# A nanobody interface with an Ig-like domain

The target is an Ig-like domain-containing protein from a species of Erysipelothrix.

Target sequence: MRYPNPTVTVDKVENPTKIEATPAIAESSLKWVIKSGTTDIKSGTGSIITEDLKGLADGSYTVVFTERSPRGFNQRCSERFYSESTD

Starting nanobody, numbered sequentially along the chain: QVQLQESGGGLVQPGGSLRLSCAASGLTSSDNAMSWYRQAPGKERELVATTYASSSYTQYADSVKGRFTISRDNAKNTVSLQMNSLKPEDTAVYYCNLRQYGIHSSDRYWGQGTQVTVSS

Every structure and binding outcome here is a computed prediction, and nothing has been measured.

## CDR3 at the target's glutamates

For R99T, predicted binding to the target is lower than for the starting design, our reference. R99, in the binder's CDR3, forms a salt bridge with target E14 and rests against target E84. Threonine is short and neutral, and the mutant has no reliable bound structure. This acidic patch probably calls for a long, positive side chain.

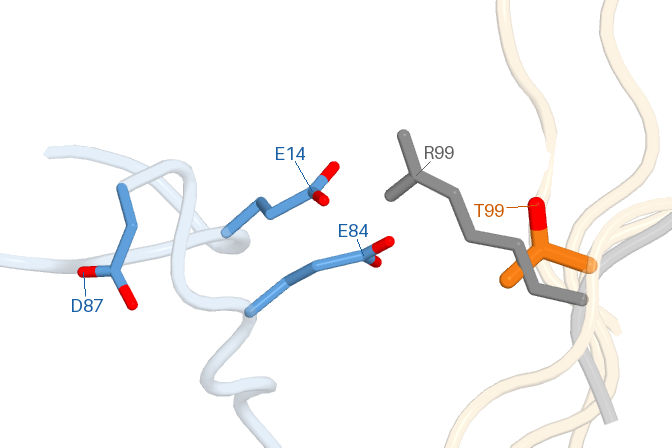
R99T near target E14, E84 and D87, with the old side chain gray, the new one orange and target residues blue. Only one of the repeated predictions is pictured each time, with dashes for its possible hydrogen bonds; a bond that most other predictions lack is treated as absent in the text.

Introduced into the reference, R99G produces a predicted loss in binding. Glycine removes the side chain that reaches target E14 and E84, and again the placement is uncertain. Since threonine and glycine both fall short, missing charge and reach are a likelier cause than a clash. R99 stays.

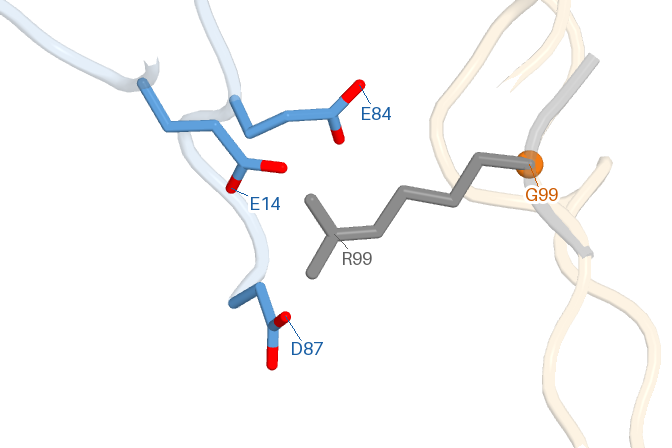
R99G, overlaid on the reference pose, near target E14, E84 and D87.

## CDR2 and the CDR3 tip

Now the Y52F mutant versus the reference: the mutant is predicted to bind much more tightly. In CDR2, Y52 lies against target V13, E14 and Y82 and hydrogen-bonds to E14. Phenylalanine keeps the packing and gives up the bond, while binder Y101 gains a hydrogen bond to E14. Binder D31 shifts its hydrogen bond from target S60 to Y82, and binder S54 lets go of target R80.

Removing the hydroxyl may let the ring settle better and free target E14 for another partner. A hydrogen bond is not automatically worth keeping, because burying a polar group costs it its water. Y52F enters the reference.

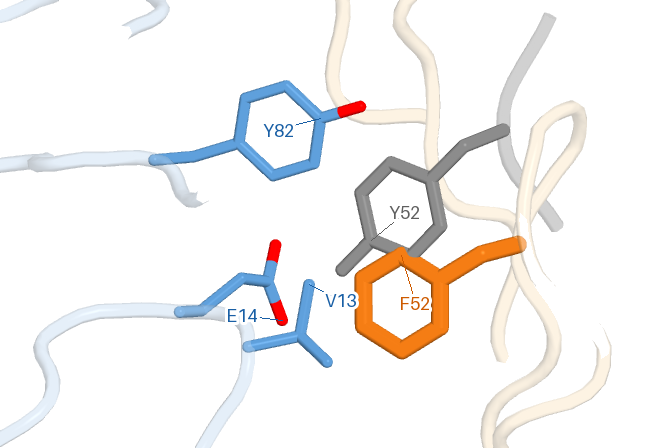
Y52F beside target V13, E14 and Y82.

Together, Y57R, I103V and H104L likely make the nanobody a tighter binder than the reference. In CDR2, R57 keeps tyrosine's contact with target V13 and adds hydrogen bonds to the backbone of V10 and D11. In CDR3, V103 still lies against target S36 and G37, but the backbone bond to S36 passes to position 104. Where H104 only grazes the surface, L104 nestles against target S36, I41 and Y61, a plausible home for a nonpolar side chain.

Binder R108 also gains a salt bridge to target D58, and binder Q59 a bond to the backbone of target E14, while binder G102 loses its backbone bond to target S60. No single mutation can take the credit, and all three are carried forward.

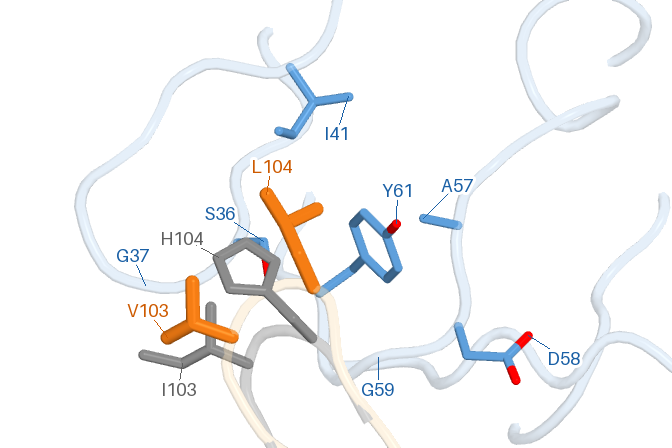
H104L and I103V near target S36, G37, I41, D58 and Y61.

## The rim and the body of CDR3

With the reference as the baseline, S29L, S54L and S105Y together sharply lower predicted affinity. In the reference, CDR1's S29 has no lasting contact, CDR2's S54 only brushes target R80 and Y82, and CDR3's S105 bonds to target D58 from backbone to backbone. The mutant cannot be placed with confidence. All three side chains grow, but the old contacts do not explain so large a drop. The reference stands.

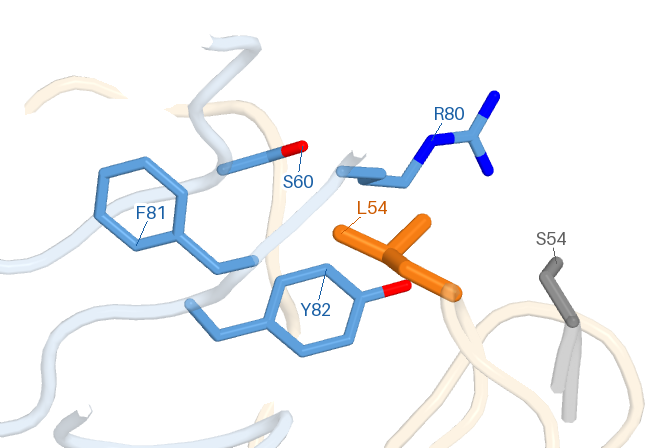
S54L, overlaid on the reference pose, near target S60, R80, F81 and Y82.

Carrying R108F, the modelled complex appears far less stable than the reference. R108, late in CDR3, forms salt bridges with target D58 and E84 and a hydrogen bond to the backbone of S85. Phenylalanine can do neither, and no dependable complex emerges. This lone mutation suggests that the acidic surface wants a positive partner here too, so R108 stays.

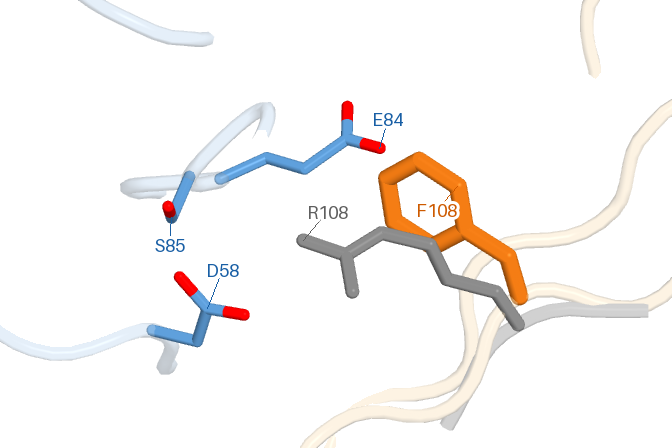
R108F, overlaid on the reference pose, near target D58, E84 and S85.

For Q100E, Y101F, V103P and L104G combined, predicted binding is much lower. Q100 has no regular partner, but Y101 hydrogen-bonds to target E14 and lies across G59, S60, Y82 and E84. The mutant loses that tyrosine's hydroxyl and the leucine that meets target I41 and Y61, while proline and glycine alter the loop's flexibility. Any of these could account for its uncertain placement, and none is kept.

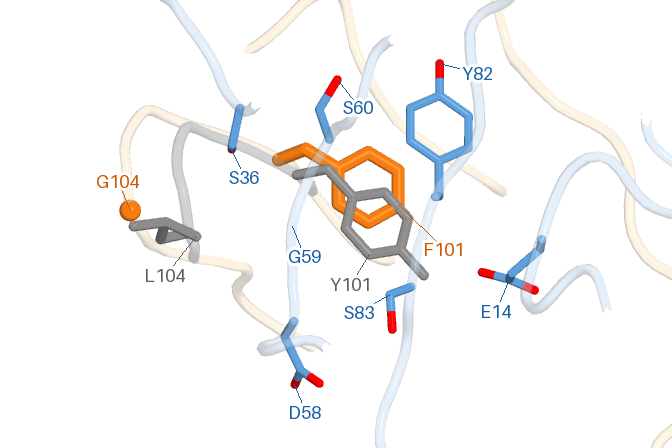
Y101F and L104G, overlaid on the reference pose, near target E14, S36, G59, S60 and Y82.

Introduced into the reference, R57Y, Y101F, L104F and S105R produce a large predicted loss in binding, with no trustworthy bound structure. R57Y removes the arginine that bonds to the backbone of target V10 and D11, and L104F may be too bulky beside target I41 and Y61. Y101F again deletes the hydroxyl available to target E14. That recurrence is suggestive but does not isolate a cause. The reference is unchanged.

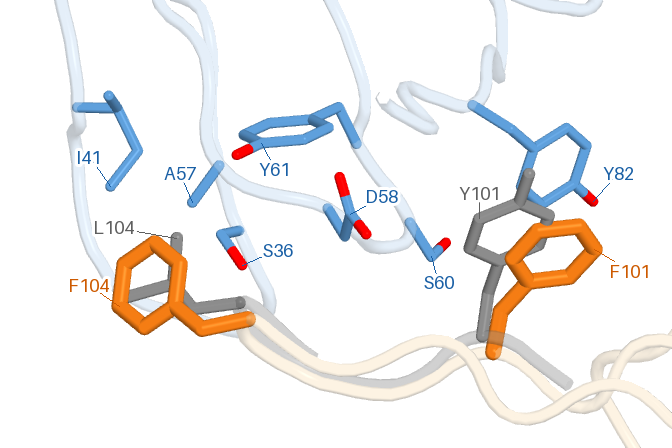
L104F and Y101F near target S36, I41, S60, Y61 and Y82.

Next, the mutant with T50S, L104E, S105N and R108W versus the reference: it is predicted to bind far more weakly, and its position is unresolved. T50, in CDR2, hardly reaches target E14, and S105 binds through its backbone, so the other mutations are the likelier causes. L104E puts a charge against target I41 and Y61, and R108W removes the partner of target D58 and E84, as R108F does. The set is dropped.

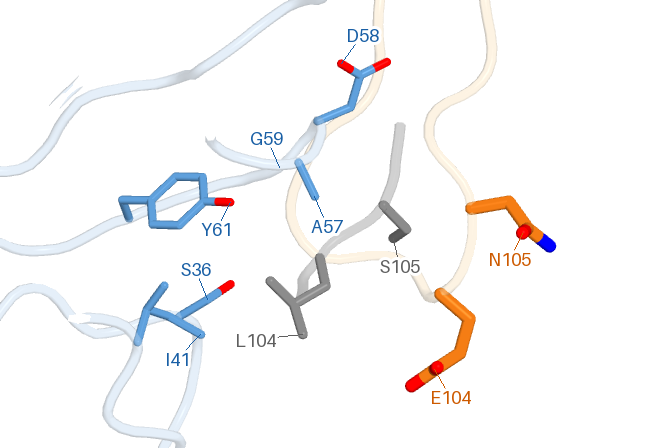
L104E and S105N, overlaid on the reference pose, near target S36, I41, D58 and Y61.

Q100E, S105Y and D107K likely leave the nanobody neither tighter nor looser than the reference. CDR3 positions 100 and 107 make no persistent contact before or after, and Y105 keeps the backbone bond to target D58, which needs no particular side chain. Binder S54 gains a hydrogen bond to target Y82, while binder Q59 releases target E14 and binder R108 releases target D58. These three positions seem fairly tolerant, but the reference stays.

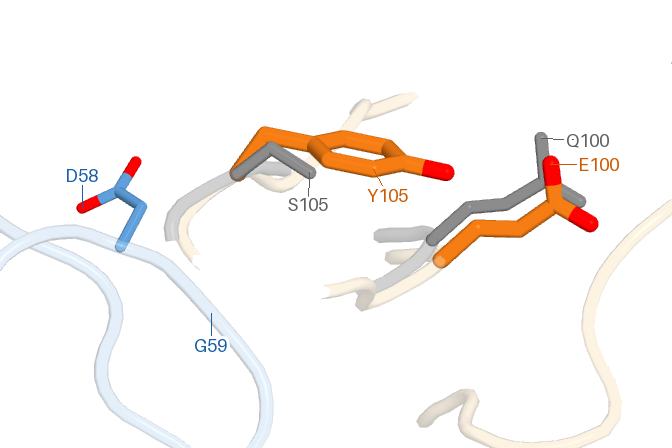
S105Y and Q100E near target D58 and G59.

## CDR1, CDR2 and Y101 around target Y82

With the reference as the baseline, S29L, S54L, S55I and S105Y raise predicted affinity. In CDR2, S55 only skims target V13, whereas I55 fits against V13, R80 and Y82, and L54 now leans on R80. An arginine's long aliphatic stem can serve as a packing surface. L29 still has no stable partner, and Y105 keeps its backbone bond. Binder Y101 gains packing against target E14, although binder R57, Q59 and R108 lose their links to target D11, E14 and D58, respectively.

The same set without S55I is predicted to bind far more weakly, so S55I makes the difference in this background, probably by filling a nonpolar gap. All four mutations enter the reference.

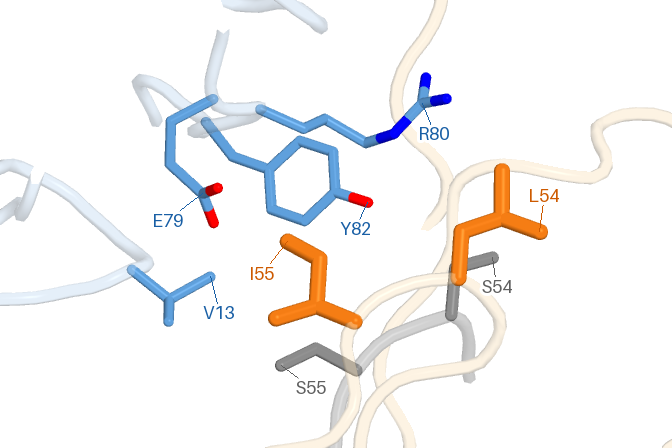
S55I and S54L beside target V13, E79, R80 and Y82.

Carrying D31E, R99G and Y105H, the modelled complex appears much less stable than the reference and has no well-defined arrangement. D31, in CDR1, forms a salt bridge with target R80 and hydrogen bonds to S60 and Y82. Glutamate keeps the charge but may overreach. However, R99G is already unfavorable alone and here removes salt bridges to target E14 and E84, so we cannot judge D31E or Y105H. None is retained.

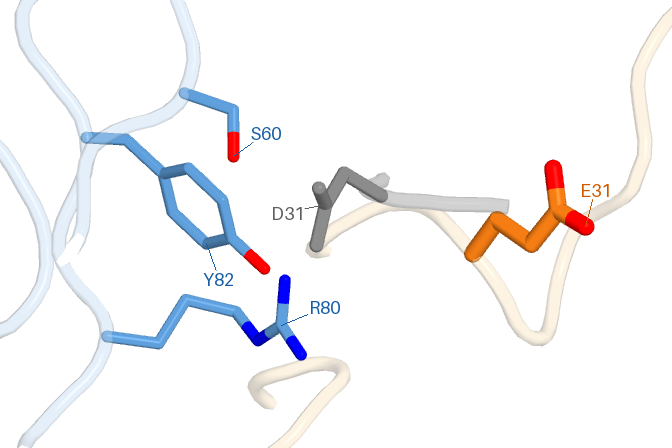
D31E, overlaid on the reference pose, near target S60, R80 and Y82.

For D31N, Y101F and G102S together, predicted binding is far lower, with no convincing placement. D31N removes the charge facing target R80, and Y101F removes the hydroxyl of a residue that now hydrogen-bonds to target E14 and E84. G102, which again bonds to the backbone of target S60, may have no room for a side chain. The effects cannot be separated, and the reference holds.

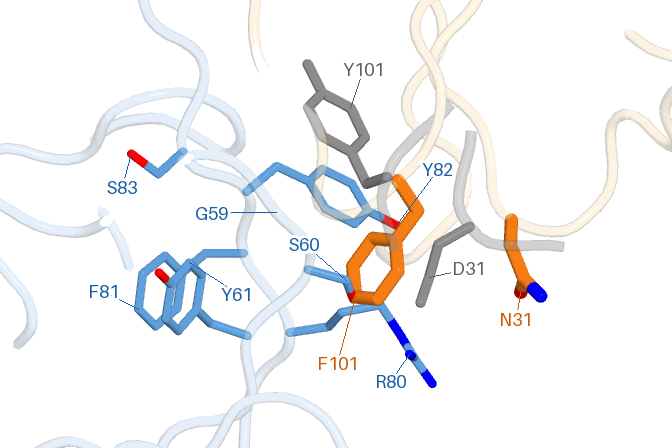
Y101F and D31N, overlaid on the reference pose, near target G59, S60, R80 and Y82.

Introduced into the reference, D31N, I55Y, R57S and Y105F produce a predicted loss in binding. N31 still hydrogen-bonds to target R80 and Y82 but cannot form the salt bridge. Y55 turns to target E79, leaving the V13, R80 and Y82 patch, and S57 gives up the backbone bond to target V10. F105 keeps its bond to target D58.

Binder Y101 loses hold of target E84. New contacts, including binder L54 with target Y82 and binder S106 with target E84, apparently do not compensate. The reference stays.

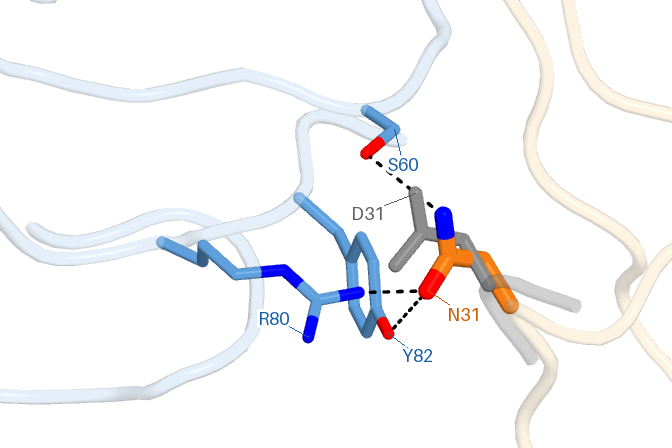
D31N beside target S60, R80 and Y82.

Now the mutant with F52Y, L54S, I55G and Y101F versus the reference: it is predicted to bind much more weakly, and no clear complex is modelled. It restores the hydroxyl at 52, strips away the side chains that cover target R80, and removes the hydroxyl at 101. The loss fits the earlier evidence for nonpolar CDR2 contacts, though no one mutation can be blamed. The set is discarded.

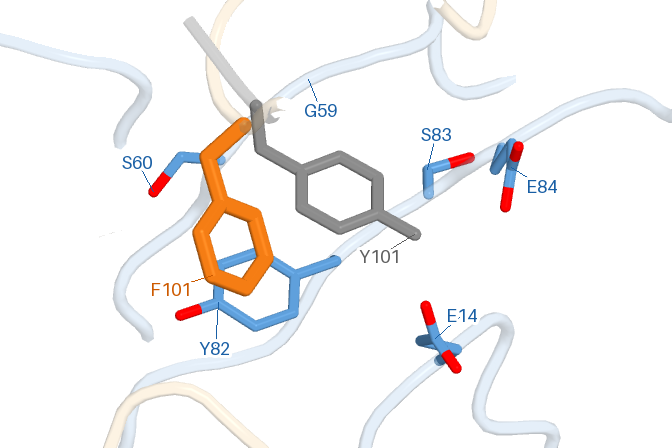
Y101F, overlaid on the reference pose, near target E14, G59, S60, Y82 and E84.

A33Y, Y101S, Y105T and S106Y likely make the nanobody a far looser binder than the reference, with its placement in doubt. Serine at 101 lacks the ring that spans target G59, S60 and Y82, and is probably too short to reach E14 and E84. Tyrosines may also crowd position 33 in CDR1, at the edge of target E14, and position 106, where serine hydrogen-bonds to target D58. The reference is kept.

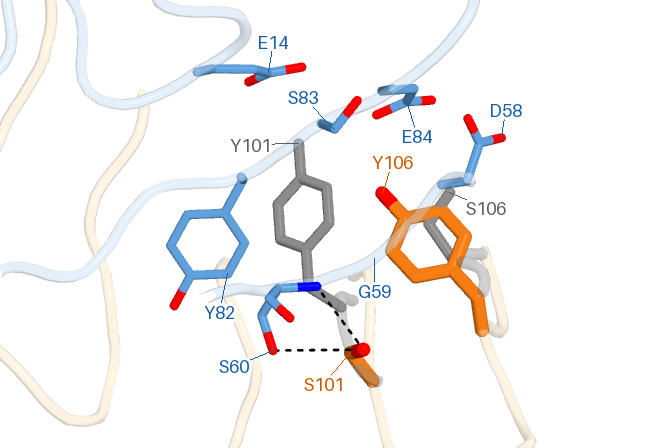
Y101S and S106Y near target E14, D58, G59, S60, Y82 and E84.

## What the target asks of a binder

The best design carries S29L, Y52F, S54L, S55I, Y57R, I103V, H104L and S105Y. It is predicted to bind far better than the start, with a confidently modelled interface.

Final sequence: QVQLQESGGGLVQPGGSLRLSCAASGLTLSDNAMSWYRQAPGKERELVATTFALISRTQYADSVKGRFTISRDNAKNTVSLQMNSLKPEDTAVYYCNLRQYGVLYSDRYWGQGTQVTVSS

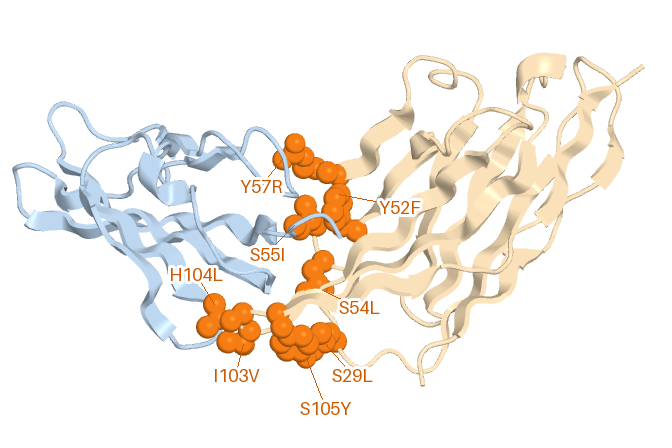
The final complex, with the target pale blue, the binder pale orange and side chains that differ from the start as orange spheres.

The predictions favor nonpolar CDR2 side chains over target V13, R80 and Y82: phenylalanine at 52 and isoleucine at 55, accompanied by leucine at 54. They also favor arginines at binder 99 and 108, facing the acidic patch around target E14 and E84. Single mutations support positions 52, 99 and 108 most directly.

On evidence from combined mutations, they favor binder D31 opposite target R80, binder R57 at the backbone of target V10, and binder L104 against target S36 and Y61. Binder Y101 seems to need both ring and hydroxyl, since every mutant that changes it has much weaker predicted binding, although it is never changed alone. Binder G102 and Y105 contribute backbone bonds, and positions 100, 105 and 107 look comparatively tolerant.

The predictions argue against neutralizing the CDR3 arginines, returning the hydroxyl to position 52, disturbing Y101, or enlarging positions 29, 54 and 105 together without isoleucine at 55.